Designing a Minibinder Against a DUF2630 Family Protein

The target is a DUF2630 family protein from Actinomycetota, or possibly one domain of it.

Target sequence: MTVTQIHEEIEQTSERRTKLWNSLSHGYDPRVAAELKRLSDRLDQLWDEERTLKAALRFGDRDQIVARARVEERLERAA

Starting binder sequence: SRPEEAGLELAILVESEEELLEVEDSIFKAAQEMYRDGIISEEEEDEIYEMLDSLIYFFYRFPELRQ

Predicted structure:
Amino acid sequence: MTVTQIHEEIEQTSERRTKLWNSLSHGYDPRVAAELKRLSDRLDQLWDEERTLKAALRFGDRDQIVARARVEERLERAA
Amino acid sequence: SRPEEAGLELAILVESEEELLEVEDSIFKAAQEMYRDGIISEEEEDEIYEMLDSLIYFFYRFPELRQ
Repeated sequence: MTVTQIHEEIEQTSERRTKLWNSLSHGYDPRVAAELKRLSDRLDQLWDEERTLKAALRFGDRDQIVARARVEERLERAA
Repeated sequence: SRPEEAGLELAILVESEEELLEVEDSIFKAAQEMYRDGIISEEEEDEIYEMLDSLIYFFYRFPELRQ
């Protein structure tokens, strides 16, 4: 999944959780409570996936920055 | 820019590669958490990543600044 796709699914899942939470105004329903937990677990999973993807993207970007800076530093020293 | 200047200022203060990695990791995780919690916008998160890029670049580009 892309970061954009993850954020879209977080938004949809959060909206559904809010609607189900509001439906409890009619009293406790164990089926609604179970679904709320499942959606909360899903949201935690989606945020973990987003964190992992951003970390991977940063790792690649970091290496390119380091390589460029080291080449430029060495060129200046050789001059 | 303000992110690049902040990155340079941090690069002068960070004394080793071990410290650089610790600072990078701490700031990266804090930015993600602040975005998740709604404390900062996506644009503000990107500015923090821009600052991190500058920190890394200046640390390796100008080692003489660390004396």

The 67-residue binder lays its second and third helices against a helical, highly charged face of the target. From helix 2, Phe28 rests on target Lys54, Ala55 and Arg58, while Tyr35 and Arg36 meet target Trp47. From helix 3, Ile56, Tyr57 and Tyr60 cover a stretch between target Arg62 and Arg70, and Arg61 reaches an acidic patch beyond.

All structures and binding changes here come from a model's predictions, not from measurement. Each candidate mutates the current lead, the best binder so far, and is compared with it.

1. If the binder is given isoleucine 56 to glutamine and tyrosine 60 to valine, it is predicted to bind far worse. In helix 3, Ile56 touches target Arg62 and Ile65, and Tyr60 covers target Val66 and Arg70. Making one polar and the other small plausibly weakens this nonpolar contact, and no reliable complex emerges. The starting design remains the lead.

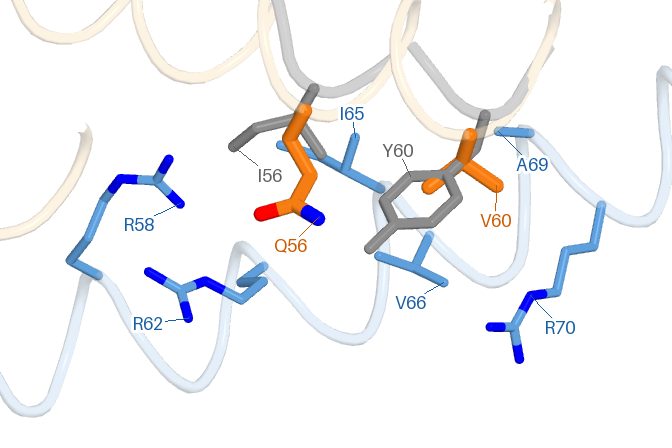
Isoleucine 56 to glutamine and tyrosine 60 to valine near target Arg62, Ile65, Val66 and Arg70, with old side chains gray, new ones orange and target residues blue. Each close-up shows one of several predicted models, with close polar atoms joined by dashes; the text counts only contacts that most of the models share.

2. Mutating glutamate 17 to valine, arginine 36 to glutamine and tyrosine 57 to histidine yields a binder predicted to grip far less firmly. The original residues form salt bridges to target Arg70 and Asp44 and a hydrogen bond to target Glu72, respectively. The candidate cannot be placed confidently, and any of the three mutations could be responsible.

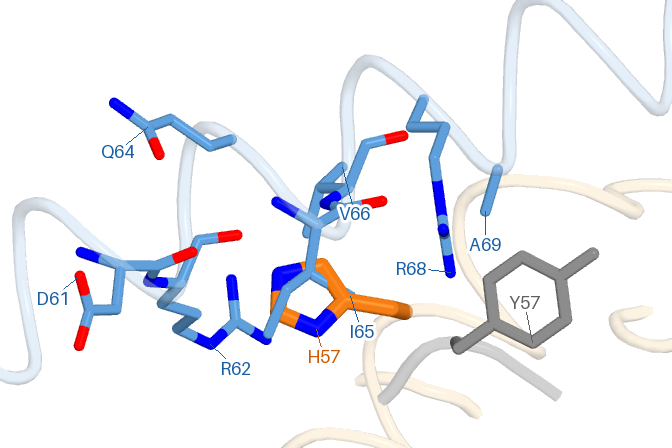
Tyrosine 57 to histidine, overlaid on the lead's pose, near target Ile65, Arg68 and Ala69.

3. If you change leucine 21 to lysine, tyrosine 35 to aspartate and leucine 52 to glutamate, predicted binding drops sharply. The leucines only graze target Arg62 and Arg58, whereas Tyr35 lies against target His7 and Trp47. Exchanging that ring for a short acid is a reasonable suspect, though no dependable structure is available to check.

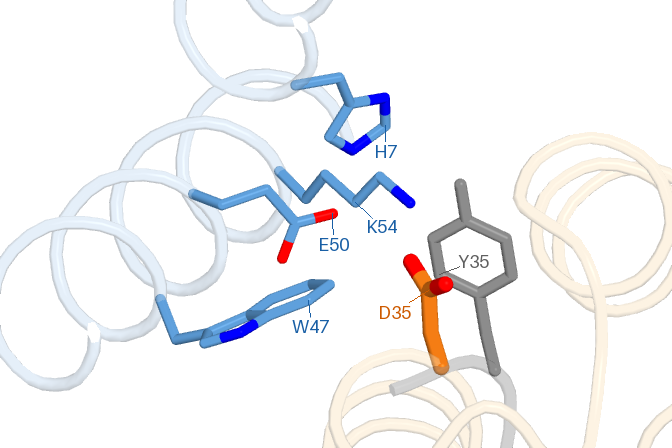
Tyrosine 35 to aspartate, overlaid on the lead's pose, near target His7, Trp47, Glu50 and Lys54.

4. With glutamate 45 to alanine and aspartate 53 to phenylalanine, the binder is expected to rank below the current lead. These helix 3 acids give up salt bridges to target Lys54 and Arg58. Phe53 finds target Phe59 and Ile65, and binder Asp46 takes over the Arg58 bridge, but binder Phe28 slips off target Lys54 and Arg58. The new contacts apparently fail to compensate.

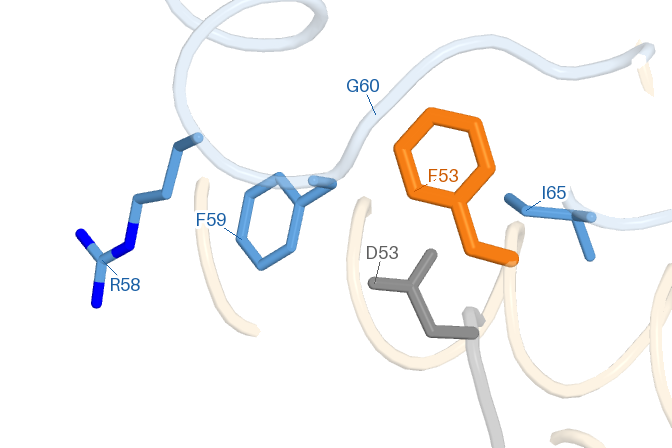
Aspartate 53 to phenylalanine near target Arg58, Phe59 and Ile65.

5. The binder with leucine 52 to phenylalanine, aspartate 53 to asparagine and proline 63 to alanine should, by prediction, bind far less avidly than the current lead. The mutations add bulk and remove a charge beside target Arg58, and replace the loop proline resting on target Glu73. No convincing binding arrangement appears, so their effects cannot be separated.

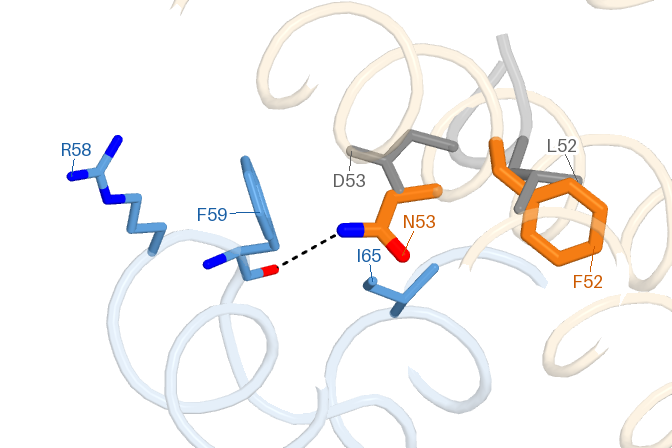
Leucine 52 to phenylalanine and aspartate 53 to asparagine near target Arg58, Phe59 and Ile65.

6. Carrying glutamate 17 to methionine, leucine 20 to methionine and glutamate 45 to arginine, the binder is severely impaired in predicted binding. Leu20 merely brushes target Arg62, but the glutamates pair with target Arg70 and Lys54. The complex becomes uncertain, perhaps because both pairs are broken and Arg45 would put a positive charge near that lysine.

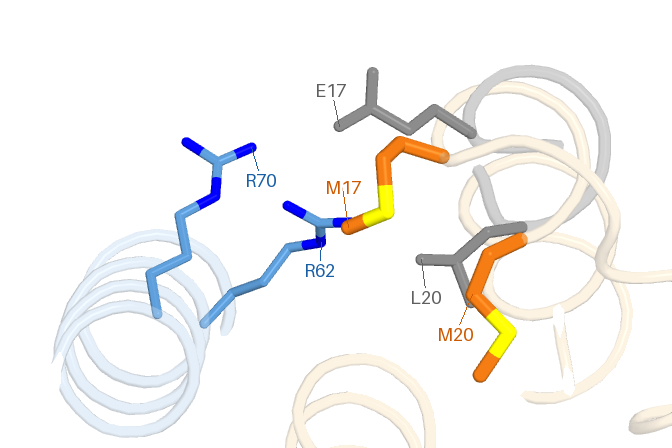
Glutamate 17 and leucine 20 to methionine, overlaid on the lead's pose, near target Arg62 and Arg70.

7. Given arginine 36 to tryptophan and arginine 61 to lysine, the binder is predicted to bind worse. Trp36 keeps the contact with target Trp47 but cannot form the salt bridge to target Asp44. Lys61 pairs with target Glu72 and Glu76, though it no longer lies along Glu73. Either loss may matter, and the starting design still leads.

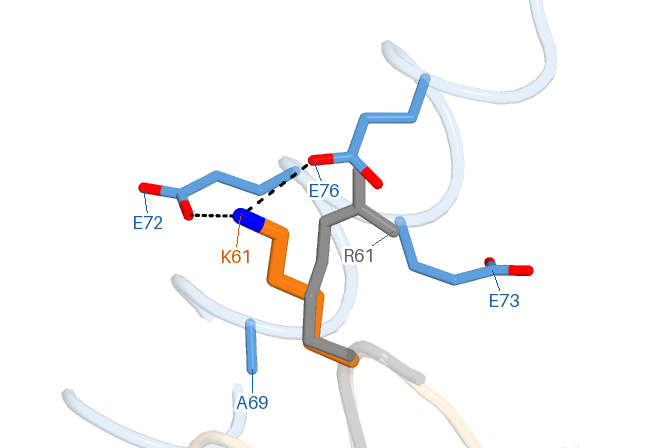
Arginine 61 to lysine near target Ala69, Glu72, Glu73 and Glu76.

8. Mutating aspartate 53 to asparagine and isoleucine 56 to tryptophan yields a binder expected to grip more firmly. Asn53 trades the salt bridge to target Arg58 for a hydrogen bond, and binder Glu24 now pairs with that arginine. Trp56 spans target Arg62 and Val66, where isoleucine touched Arg62 and Ile65. Its broad ring plausibly suits the arginine's long side chain, although neither mutation is tested alone. Both are carried forward in the new lead.

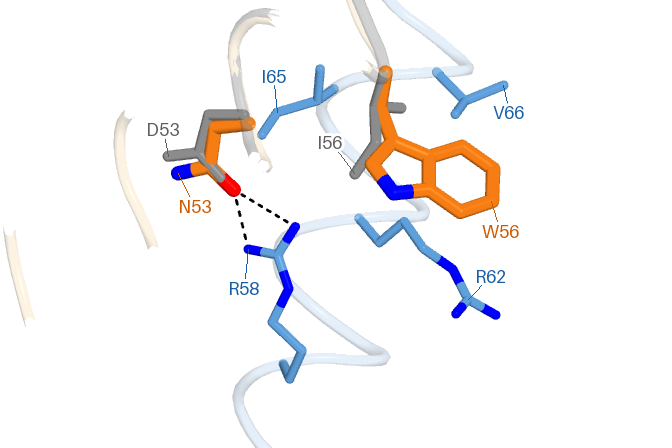
Aspartate 53 to asparagine and isoleucine 56 to tryptophan near target Arg58, Arg62, Ile65 and Val66.

9. If you change glutamine 32 to glutamate and leucine 52 to isoleucine, predicted binding goes down. Glu32 moves against target Arg51 without forming a salt bridge. Leu52 packs against target Arg58 in this lead, but isoleucine, which branches nearer the backbone, does not. Binder Glu17 and Glu24 also lose their salt bridges, suggesting a wider shift.

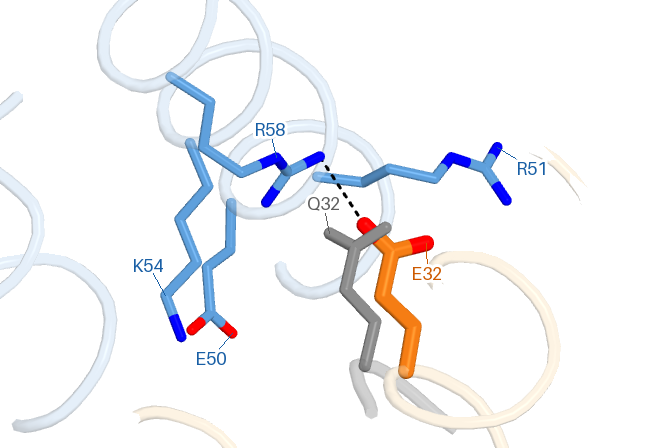
Glutamine 32 to glutamate near target Glu50, Arg51, Lys54 and Arg58.

10. With glutamate 17 to glutamine and proline 63 to phenylalanine, the binder is expected to rank far below the current lead. Glutamine keeps the shape but lacks the charge that pairs with target Arg70, while phenylalanine replaces a compact, rigid residue beside target Glu73. The model finds no trustworthy placement, leaving the cause open.

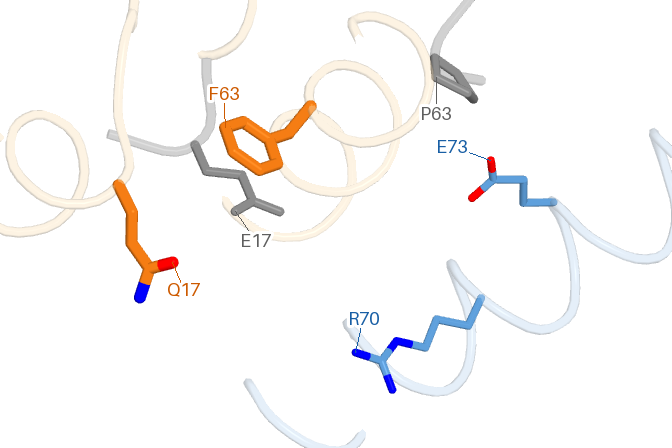
Glutamate 17 to glutamine and proline 63 to phenylalanine near target Arg70 and Glu73.

11. The binder with arginine 61 to aspartate is predicted to bind much less avidly than the current lead. At the end of helix 3, Arg61 lies among target Glu72, Glu73 and Glu76, bridging to Glu72 and Glu76. This mutation alone leaves no credible complex, most likely because a short acid loses those bridges and is repelled by the glutamates.

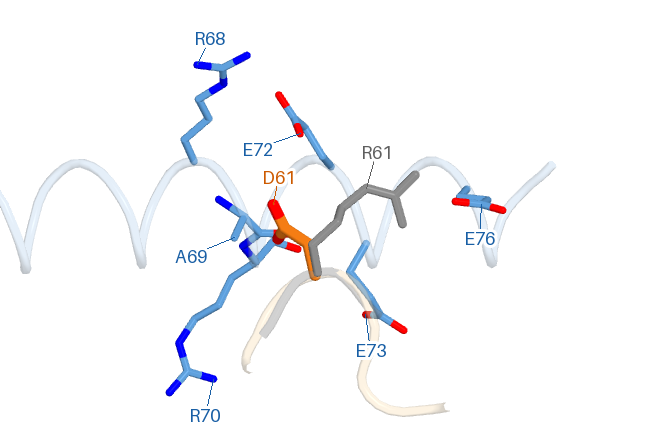
Arginine 61 to aspartate, overlaid on the lead's pose, near target Glu72, Glu73 and Glu76.

12. Carrying tyrosine 35 to tryptophan, glutamate 45 to serine and leucine 52 to methionine, the binder is greatly impaired in modelled binding. Tryptophan lacks the hydroxyl of Tyr35, which now hydrogen-bonds to target His7. Serine cannot form a salt bridge to target Lys54, and methionine alters the surface against target Arg58. With the pose unresolved, these remain possible explanations only.

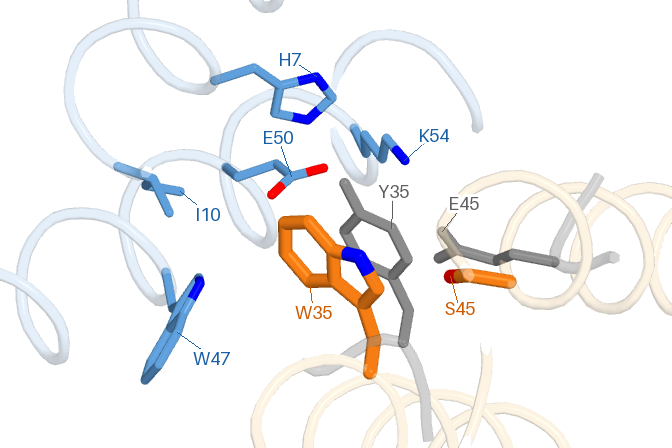
Tyrosine 35 to tryptophan and glutamate 45 to serine near target His7, Trp47, Glu50 and Lys54.

13. If the binder is given glutamine 32 to phenylalanine, it is predicted to bind better. From helix 2, the glutamine only skims target Glu50, Arg51 and Lys54, whereas the ring settles against all three and Trp47. It probably fills underused space lined by the carbon portions of those side chains. Binder Tyr35 gains a hydrogen bond to target Glu50, though binder Arg36 loses its bridge to target Asp44. This candidate becomes the lead.

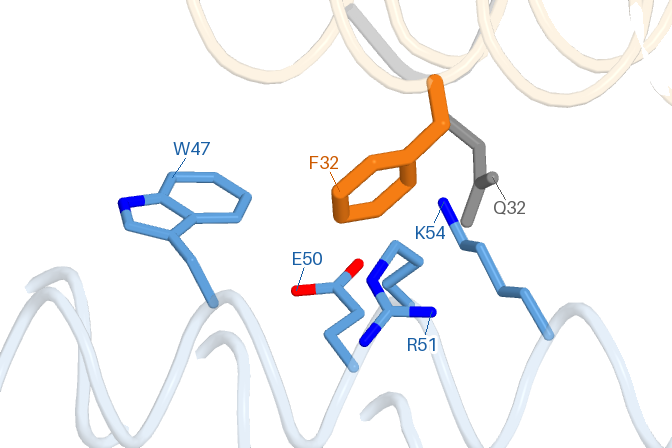
Glutamine 32 to phenylalanine near target Trp47, Glu50, Arg51 and Lys54.

14. Mutating glutamate 4, leucine 8 and glutamate 33 each to lysine yields a binder predicted to grip more firmly. None of these positions, in helices 1 and 2, touches the target consistently before or after, so direct contacts do not explain the gain. Binder Arg36 does recover its bridge to target Asp44, and making this acidic binder less negative may help indirectly. All three lysines join the lead.

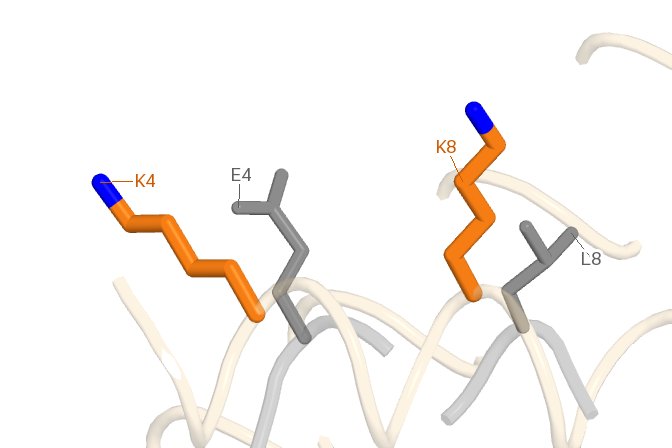
Glutamate 4 to lysine and leucine 8 to lysine, with no target residue close enough to draw.

15. If you change asparagine 53 to leucine and tyrosine 60 to valine, expected binding goes down. Leu53 cannot hydrogen-bond to target Arg58 and instead meets target Asp61 and Arg62. Val60 still reaches target Val66 and Arg70, and adds Ala69. Binder Glu24, Phe28 and Leu52 all lose their hold on Arg58, a disruption that may account for the decline.

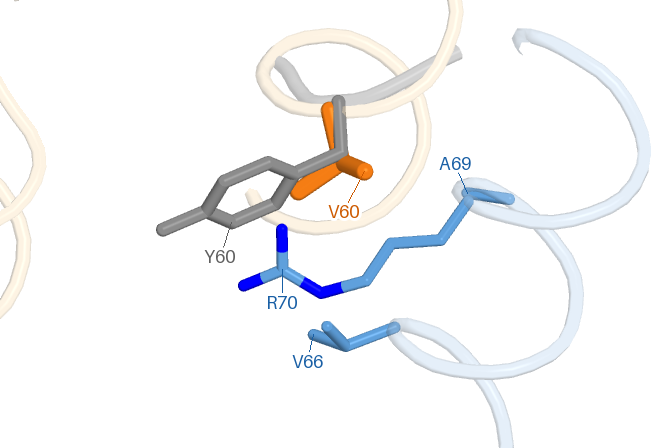
Tyrosine 60 to valine near target Val66, Ala69 and Arg70.

16. With arginine 36 to glycine and leucine 52 to tyrosine, the binder is expected to rank far below the current lead. Glycine forfeits the bridge to target Asp44 and most contact with target Trp47, and may destabilize helix 2. Tyr52 fails to take up leucine's place against target Arg58. The salt bridges from binder Glu17 to target Arg70 and binder Glu24 to target Arg58 also disappear.

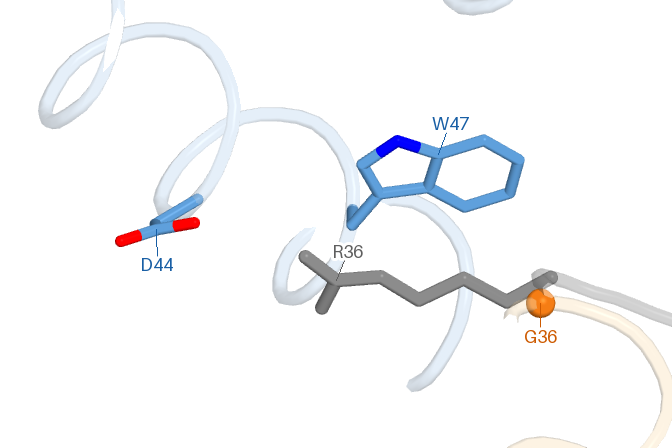
Arginine 36 to glycine near target Asp44 and Trp47.

17. The binder with tyrosine 35 to glutamine and phenylalanine 62 to threonine should, by prediction, bind less avidly than the current lead. Gln35 loses the hydrogen bonds to target His7 and Glu50 and scarcely reaches target Trp47. The loop residue Phe62 has only a glancing contact with target Glu76 to lose, making position 35 the likelier cause.

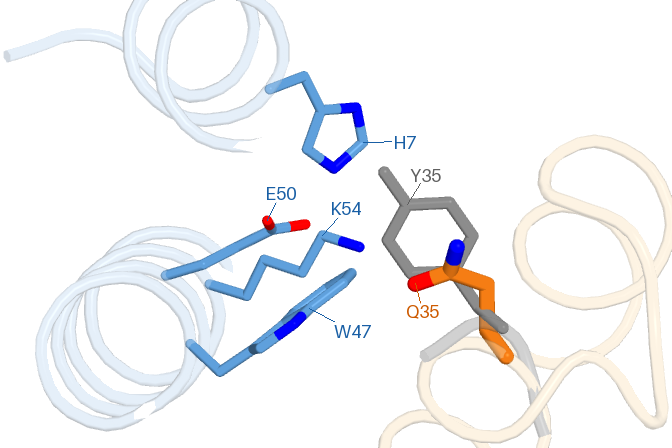
Tyrosine 35 to glutamine near target His7, Trp47, Glu50 and Lys54.

18. Carrying leucine 21 to glutamine, the binder is essentially unchanged in predicted binding. A light touch on target Arg62 becomes a hydrogen bond. Such a bond at the interface's edge may gain little over bonding to water. The mutation is not kept.

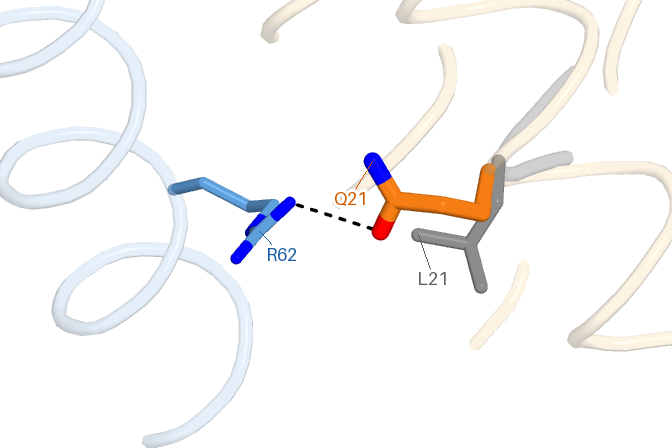
Leucine 21 to glutamine near target Arg62.

The best design overall is candidate 14, which adds Lys4, Lys8, Phe32, Lys33, Asn53 and Trp56 to the starting binder. It is predicted to bind far better than the start, with a confidently modelled interface.

Final binder sequence: SRPKEAGKELAILVESEEELLEVEDSIFKAAFKMYRDGIISEEEEDEIYEMLNSLWYFFYRFPELRQ

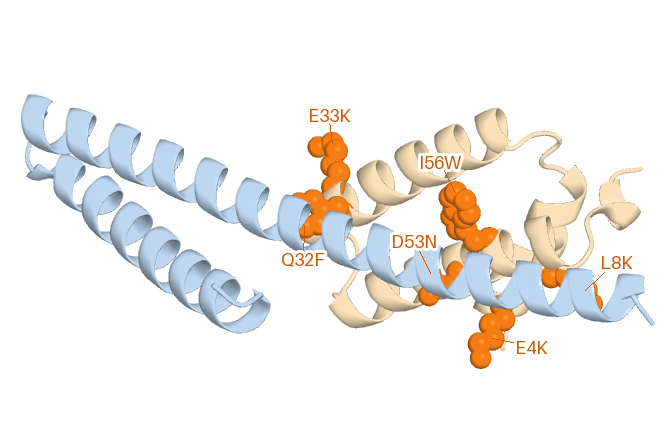
The final complex, with the target pale blue, the binder pale orange and side chains that differ from the start as orange spheres.

For this target, the predictions favor aromatic side chains laid across a charged surface. Binder Phe28 and Phe32 cover the region from target Trp47 to Arg58, and Tyr35 adds hydrogen bonds to target His7 and Glu50. Binder Trp56, Tyr57 and Tyr60 cover target Arg62 through Arg70. Around target Arg58, the favored arrangement has an acid at binder position 24, leucine at 52 and a hydrogen-bonding residue at 53.

They also favor matched charges: binder Arg61 at the target's glutamate cluster, binder Arg36 by target Asp44, and binder Glu17 and Glu45 facing target Arg70 and Lys54. The evidence is clearest for phenylalanine at 32 and against aspartate at 61, each tested alone. Other cautions rest on combined mutations: avoid shrinking the interface tyrosines, replacing Leu52 or Pro63, putting a nonpolar residue at 53, or removing those paired charges.